# Editing a nanobody against a MoxR-like ATPase

The target is a MoxR-like ATPase from Bacteroidota, possibly a single domain of it.

Target sequence: MVSKIIVEQHLLKYIAELIVATRSNRFLYLGASPRASISILKASKAFAAMAGRDFVTPEDIKRAVTPVLHHRVIVTPEREMEGVTSKQIINQIIETVEIPR

Starting nanobody, numbered sequentially along the chain: QVQLVESGGGLVQAGGSLRLSCAASGYTDGIIYMGWFRQAPGKEREGVAAMIISDGSPLYADSVKGRFTISRDKGKNTVYLQMDSLKPEDTATYYCAALIGGPDDEVYEQWGQGTQVTVSS

Predicted complex (target, then binder):
């Protein structure tokens, strides 16, 4: 069921750019692994299925990023001691990374 | 492994209300969402409502917006579906479902046993 959900190629690129952004963010000691893109894709398809669609939208991806990734990145010790959470950093990344054309 | 225990189904007249609950136990840190799907006889299973656990935001199918409300019990891994203004077309088996991110980049679904909701006209 979920495996038949259509994902346009520009959205696959968007997922990849989100992962790259976690790996270049200075507040993250360890960004998400490239394999986490598969996890985001699977979760995005699940959100599409919940909505009764057979295709993924950018909103499905945005909904999936934080829940999938917040346990898979590591905040720098300095920012962690200041109370900055992985959820906060990931949400900022979502706000700044543009959906490719 | 996550286990889901659901309750709250039953028979109700059109216009009435029911509340479903679903409690998760086991490895709950990886839960991405908890929510409900439903399946009426002869129809495909369809999504109803979900709660994204990381931020508590709800997601609703268009057919139930304004009538159903998903919520959760803070301090417990329990979600509730308040179903108001029920219609005969809401009659279905309602399944609690969770989307789970596993430790090795797995993403998988866990399902409850289902509870029957019957709305008489």
């Amino acid at each position: 069921m979920v495996s038949k959900i259509i994902v346009e190629q520009h959205l696959l690129k968007y997922i990849a750019e989100l992962i790259v952004a976690t790996r270049s963010n200075r507040f993250l000691y360890l960004g998400a692994s490239p394999r986490a893109s598969i996890s985001i894709l699977k979760a995005s398809k699940a959100f599409a299925a919940m909505a009764g669609r057979d295709f993924v939208t950018p909103e499905d991806i945005k909904r999936a990023v934080t829940p999938v990734l917040h346990h898979r990145v590591i905040v720098t010790p300095e920012r962690e001691m200041e109370g900055v959470t992985s959820k906060q950093i990931i949400n900022q990344i979502i706000e700044t990374v543009e959906i490719p054309r | 492994q996550v286990q889901l225990v659901e309750s709250g189904g039953g028979l109700v007249q059109a216009g009435g209300s029911l509340r479903l609950s679903c409690a998760a136990s086991g490895y709950t840190d990886g839960i991405i969402y908890m929510g409900w799907f439903r399946q009426a006889p002869g129809k495909e299973r369809e999504g109803v409502a979900a709660m994204i656990i990381s931020d508590g935001s709800p997601l609703y199918a268009d057919s139930v917006k304004g009538r159903f409300t998903i919520s959760r019990d803070k301090g417990k891994n329990t979600v509730y579906l308040q179903m108001d203004s029920l219609k005969p077309e809401d009659t279905a088996t309602y399944y609690c479902a969770a989307l789970i991110g596993g430790p090795d980049d797995e993403v998988y679904e866990q399902w409850g046993q289902g509870t029957q909701v019957t709305v008489s006209s």

All structures and binding outcomes here come from computation, not from experiment.

## G102N

What happens when the binder's Gly102, in CDR3, becomes asparagine?

Result: G102N is predicted to be tolerated. Both residues hydrogen-bond to the target's Arg72 through the backbone, which may explain why the added side chain matters little. The starting nanobody remains the working design.

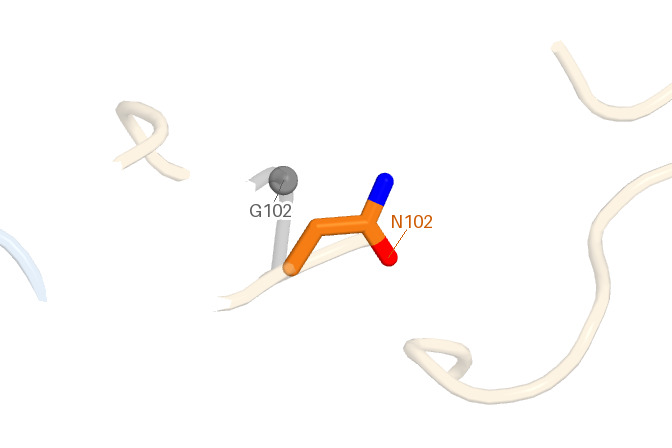
G102N, with no target residue near enough to draw; close-ups show old side chains in gray, new ones in orange and target residues in blue. The close-ups each come from a single predicted structure, whose polar contacts are dashed; a bond that most other predictions lack is treated as absent in the text.

## G101L and D105G

How does CDR3 fare with leucine at 101 and glycine at 105?

Result: The pair is predicted to be advantageous. Gly101 only grazes the target's Arg72, whereas Leu101 packs against its Val68. Position 105 gives up a salt bridge to Arg72 and packing on Arg35, but its backbone keeps a hydrogen bond to Ser39 and adds one to Arg72, as Gly102 loses its own. New hydrophobic contact may outweigh the lost charge pair, though this mutant cannot separate the edits. Both enter the working design.

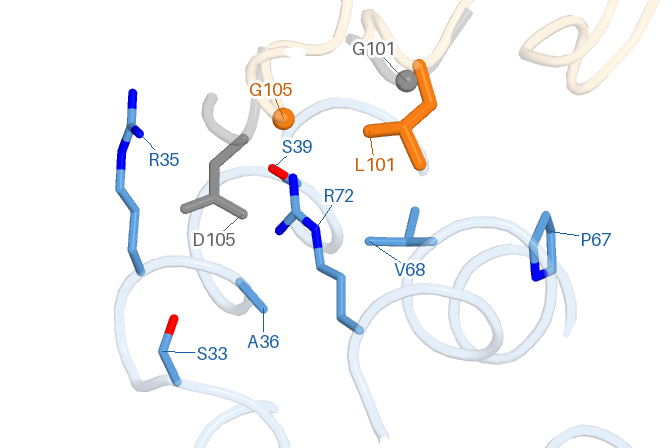
G101L and D105G with target residues including Arg35, Ser39, Val68 and Arg72.

## L59S and L99D

What if two binder leucines, in CDR2 and CDR3, turn polar?

Result: This mutant is predicted to be severely damaging, with no reliable binding pose. In the working design, Leu59 rests on the target's Met50, and Leu99 on its Ala43 and Ala46. Those nonpolar surfaces offer serine or aspartate little compensation for shedding water, but either edit could be responsible.

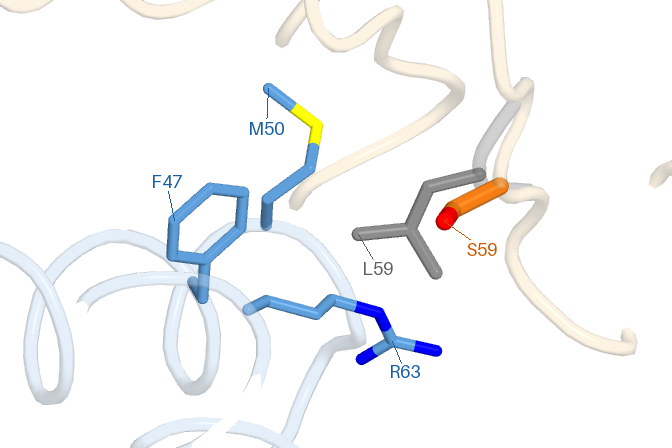
L59S, overlaid on the earlier design's pose, with target Phe47, Met50 and Arg63.

## L99Y

What does tyrosine do in place of the binder's Leu99?

Result: The prediction is strongly damaging. The model no longer places the nanobody with confidence. Leucine lies against the target's helical Ala43 and Ala46, and a rigid, hydroxyl-tipped ring may not fit that space. Leu99 stays.

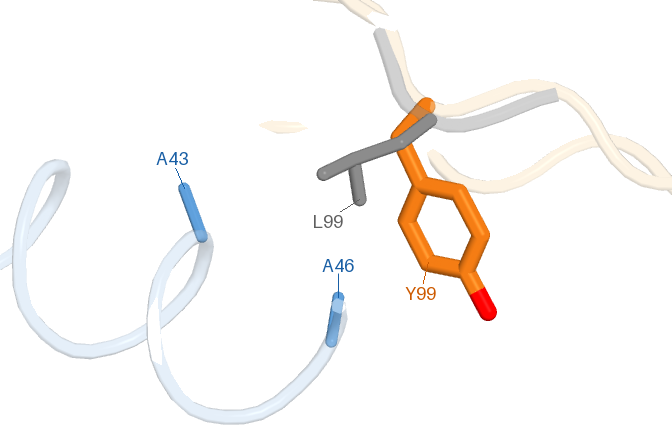
L99Y, overlaid on the earlier design's pose, with target Ala43 and Ala46.

## L101K and D104E

How do lysine at 101 and glutamate at 104 affect CDR3?

Result: Together they are predicted to be highly damaging, leaving the pose uncertain. Before the edits, Leu101 packs on the target's Val68 and Asp104 just brushes its Arg35. Lysine would bring positive charge to a hydrophobic spot near the target's Arg72, a plausible problem, although D104E may contribute too.

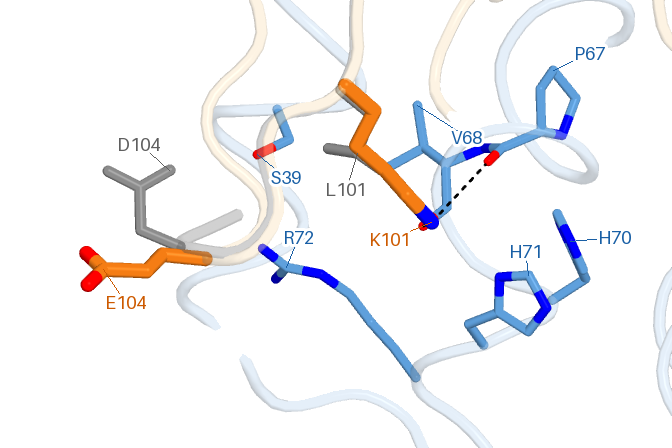
L101K and D104E with target residues including Pro67, Val68, His71 and Arg72.

## L101F

How does phenylalanine compare with the binder's Leu101?

Result: L101F is predicted to be damaging. The ring keeps leucine's contact with the target's Val68 and also packs on Arg72, so the contacts alone do not explain the setback. Shape may matter as much as hydrophobicity, and leucine is retained.

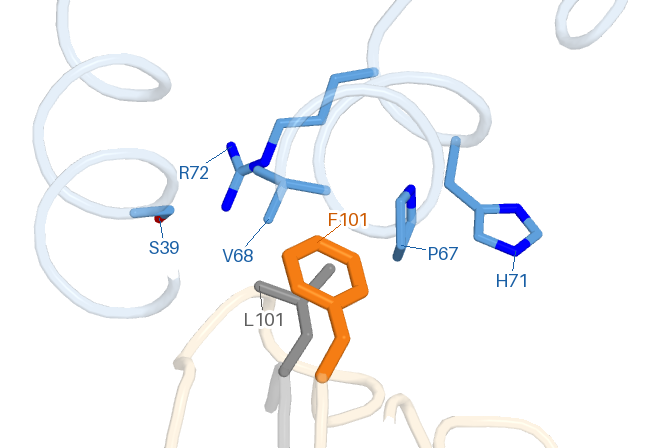
L101F with target Ser39, Pro67, Val68, His71 and Arg72.

## S54I

What follows from replacing CDR2's Ser54 with isoleucine?

Result: S54I is predicted to be advantageous. Serine has no consistent target contact in the working design, while isoleucine packs against the target's helical Thr66, Pro67, His70 and Lys87. Even the polar members of this patch have carbon surfaces that a branched hydrophobic side chain can cover. Ile54 joins the working design.

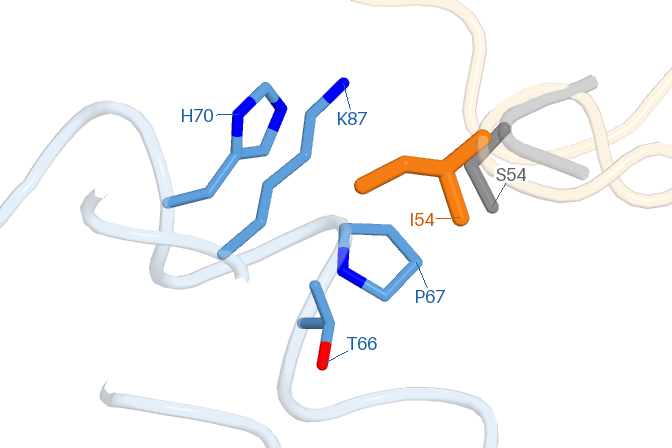
S54I with target Thr66, Pro67, His70 and Lys87.

## I54V

What changes when the binder's Ile54 is shortened to valine?

Result: Very little, as I54V is predicted to be tolerated. Valine reaches the same target residues, Thr66, Pro67, His70 and Lys87, suggesting that the smaller branched side chain covers enough of the patch. The working design keeps isoleucine.

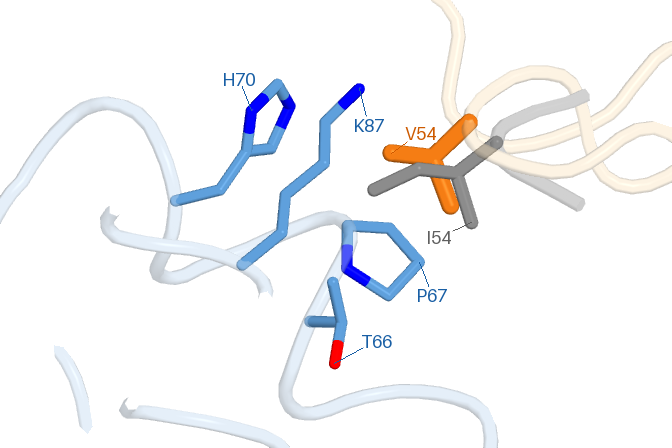
I54V with target Thr66, Pro67, His70 and Lys87.

## L59M

How does methionine perform at CDR2 position 59?

Result: The edit is predicted to be tolerated. Leucine packs on the target's Met50, and the longer, flexible methionine extends to Phe47 and Arg63 as well. The wider reach brings no clear predicted benefit, so Leu59 remains.

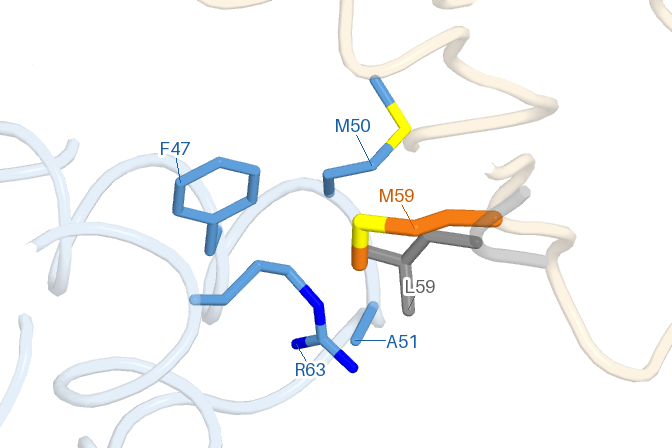
L59M with target Phe47, Met50, Ala51 and Arg63.

## L101Y

What about tyrosine at the binder's position 101?

Result: L101Y is predicted to be very damaging. Leucine now packs on both Val68 and Arg72 of the target. Tyrosine packs on and hydrogen-bonds to Arg72 but leaves Val68. Since phenylalanine also fares poorly while touching Val68, an awkward ring shape may compound that loss.

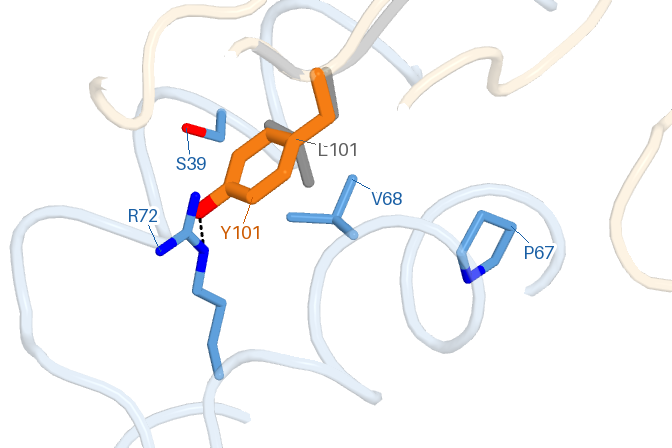
L101Y with target Ser39, Pro67, Val68 and Arg72.

## L99S

How does the nanobody respond to serine in place of Leu99?

Result: The change is predicted to be severely damaging, and no dependable pose emerges. Small, polar serine probably cannot reproduce leucine's packing on the target's Ala43 and Ala46. Taken with tyrosine, this suggests that the site needs a closely matched hydrophobic side chain.

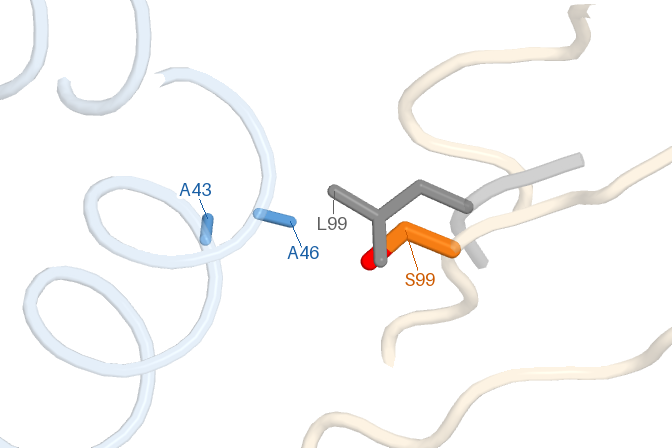
L99S with target Ala43 and Ala46.

## G102S and E106D

What comes of pairing serine at 102 with aspartate at 106 in CDR3?

Result: These edits are predicted to be tolerated. Serine, like glycine, makes only glancing contact with the target's Arg72. Aspartate preserves glutamate's salt bridge to the target's Lys42 despite being shorter. Neither edit is carried forward.

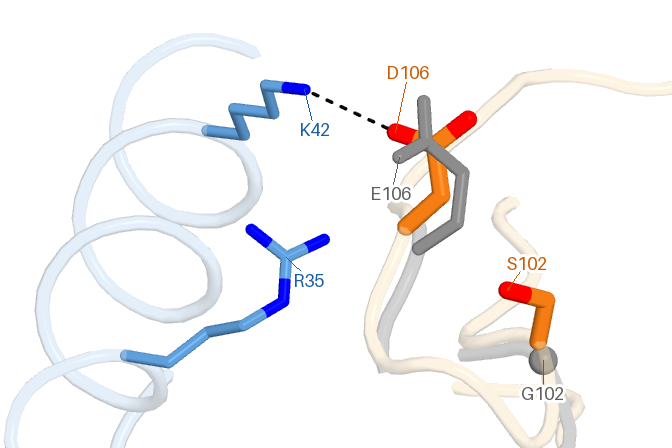
G102S and E106D with target Arg35 and Lys42.

## L101A

What is the effect of trimming the binder's Leu101 to alanine?

Result: L101A is predicted to be damaging. Leucine's packing on the target's Val68 and Arg72 disappears, and alanine, apparently too short, finds no stable contact. A new backbone hydrogen bond from the binder's Gly105 to Arg72 does not make up the difference.

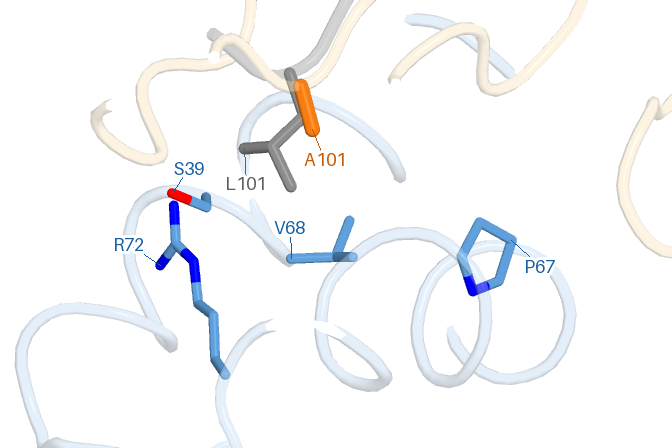
L101A with target Ser39, Pro67, Val68 and Arg72.

## L101S

And serine at the same binder position?

Result: This edit is also predicted to be damaging. Serine hydrogen-bonds to the target's Arg72 but loses leucine's packing there and on Val68. As with tyrosine, a polar bond seems a poor substitute for a good nonpolar fit. The working design keeps Leu101.

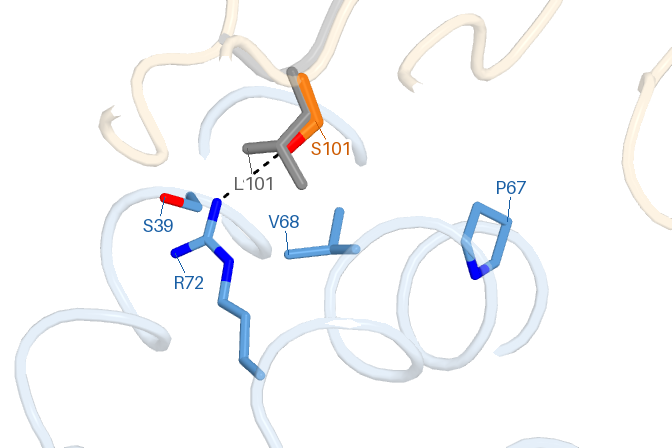
L101S with target Ser39, Pro67, Val68 and Arg72.

## I54S and V107F

What if CDR2's Ile54 returns to serine while CDR3's Val107 becomes phenylalanine?

Result: The combination is predicted to be strongly damaging, with no trustworthy pose. In the working design, Ile54 covers the target's Thr66, Pro67, His70 and Lys87, and Val107 sits on its Ser39 and Lys42. Reverting to serine should undo the earlier gain, but the otherwise identical design with Ser54 and Val107 does dock. That implicates Phe107, perhaps too bulky against the helix.

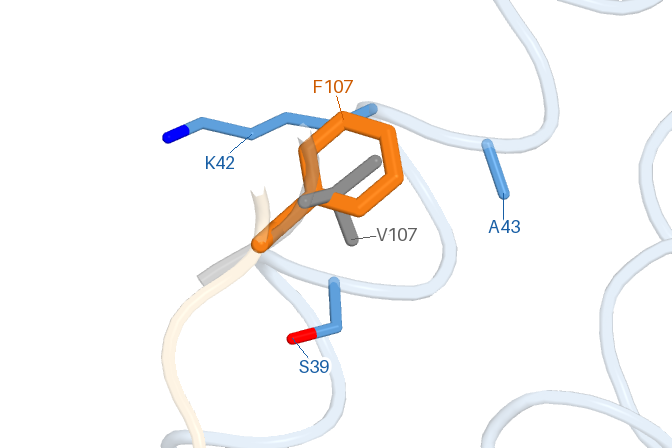
V107F with target Ser39, Lys42 and Ala43.

## I54A

How does alanine serve at the binder's position 54?

Result: I54A is predicted to be damaging. Like serine, alanine has no lasting contact with the target's Thr66, Pro67, His70 or Lys87. Valine and isoleucine both engage them, so this position appears to need more reach than a methyl group provides.

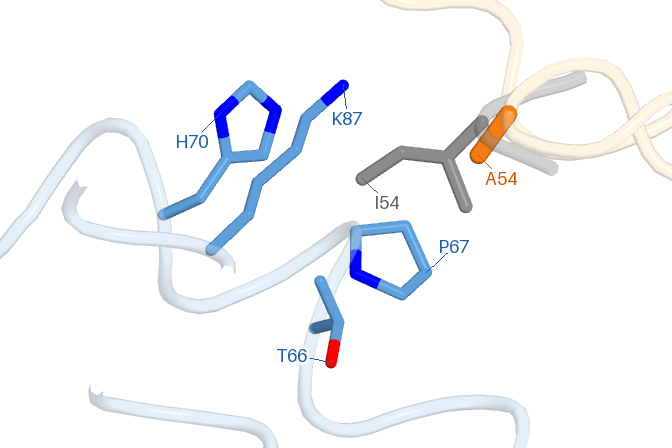
I54A with target Thr66, Pro67, His70 and Lys87.

## E109F

What happens when CDR3's Glu109 gives way to phenylalanine?

Result: E109F is predicted to be advantageous. Glutamate scarcely meets the target's Val2, whereas phenylalanine packs on its Ala46. The binder's Tyr33 also gains a hydrogen bond to the Ala46 backbone, and framework Phe37 picks up the target's Met1 and Ala49. Replacing a charge with a nonpolar ring may let this whole face settle closer. Phe109 goes into the working design.

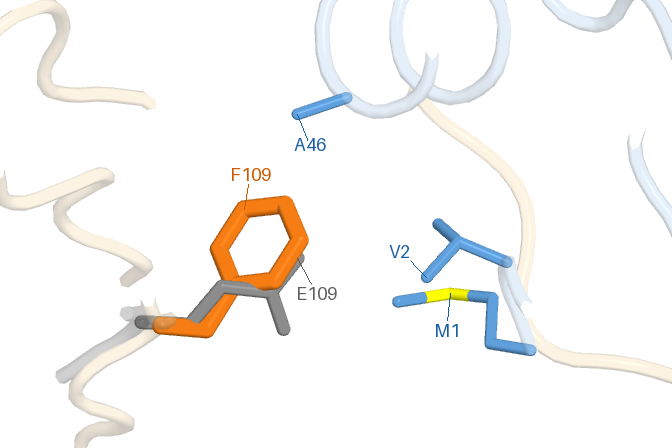
E109F with target Met1, Val2 and Ala46.

## L99I

How does isoleucine compare with its isomer at the binder's position 99?

Result: L99I is predicted to be highly damaging. Isoleucine keeps the target's Ala46 but trades Ala43 for Met50. The binder's Tyr33 loses its hydrogen bond and packing with Ala46, and framework Arg45 loses the target's Met1, although Phe109 gains Val2. Branching nearer the backbone may shift the surrounding fit. Leu99 stays.

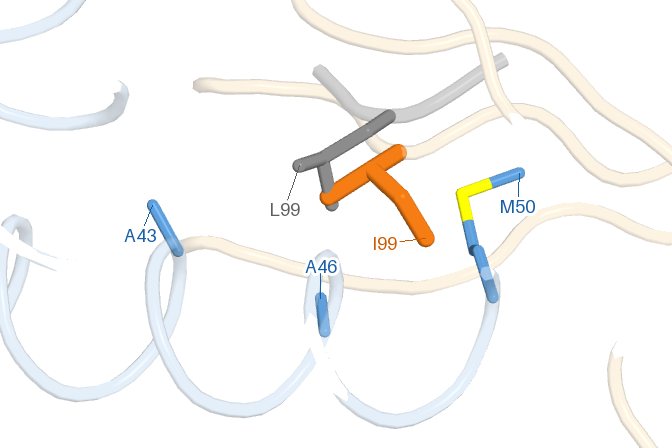
L99I with target Ala43, Ala46 and Met50.

## The final design

The best design carries S54I, G101L, D105G and E109F. It is predicted to be far better than the starting nanobody, with a confidently modelled interface.

Final sequence: QVQLVESGGGLVQAGGSLRLSCAASGYTDGIIYMGWFRQAPGKEREGVAAMIIIDGSPLYADSVKGRFTISRDKGKNTVYLQMDSLKPEDTATYYCAALILGPDGEVYFQWGQGTQVTVSS

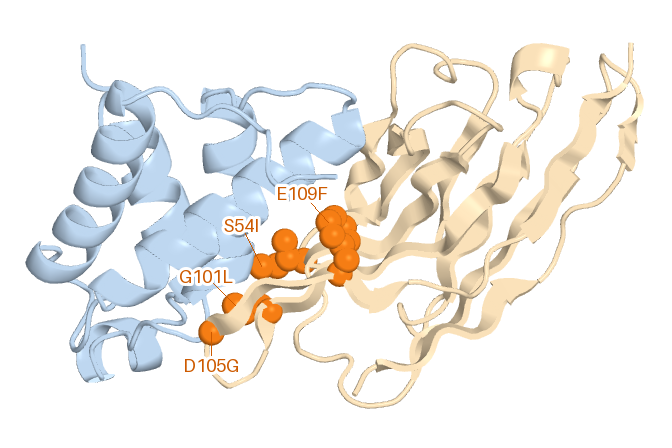
The final complex, with the target pale blue, the binder pale orange and side chains that differ from the start as orange spheres.

## What this target wants from a binder

The predictions favor closely fitted hydrophobic side chains on the target's helices. Binder position 99 wants leucine against Ala43 and Ala46, where even isoleucine is a poor replacement. Position 101 prefers leucine against Val68 and Arg72, position 54 takes isoleucine or valine beside Pro67, and position 109 benefits from phenylalanine on Ala46. The binder's Ile32, Tyr33, Phe37, Ile52 and Leu59 cover the region around the target's Phe47 and Met50, though only 59 is varied here, and it accepts methionine.

The modelled polar contacts come largely from the CDR3 backbone, which bonds to the target's Arg35, Ser39 and Arg72. An acidic residue at binder position 106 pairs with the target's Lys42, and position 102 accepts glycine, serine or asparagine.

The predictions argue against replacing Leu99, putting small or aromatic residues at 101, shrinking 54 to alanine or serine and, probably, enlarging Val107 to phenylalanine. They reward fit more consistently than extra contacts or hydrogen bonds.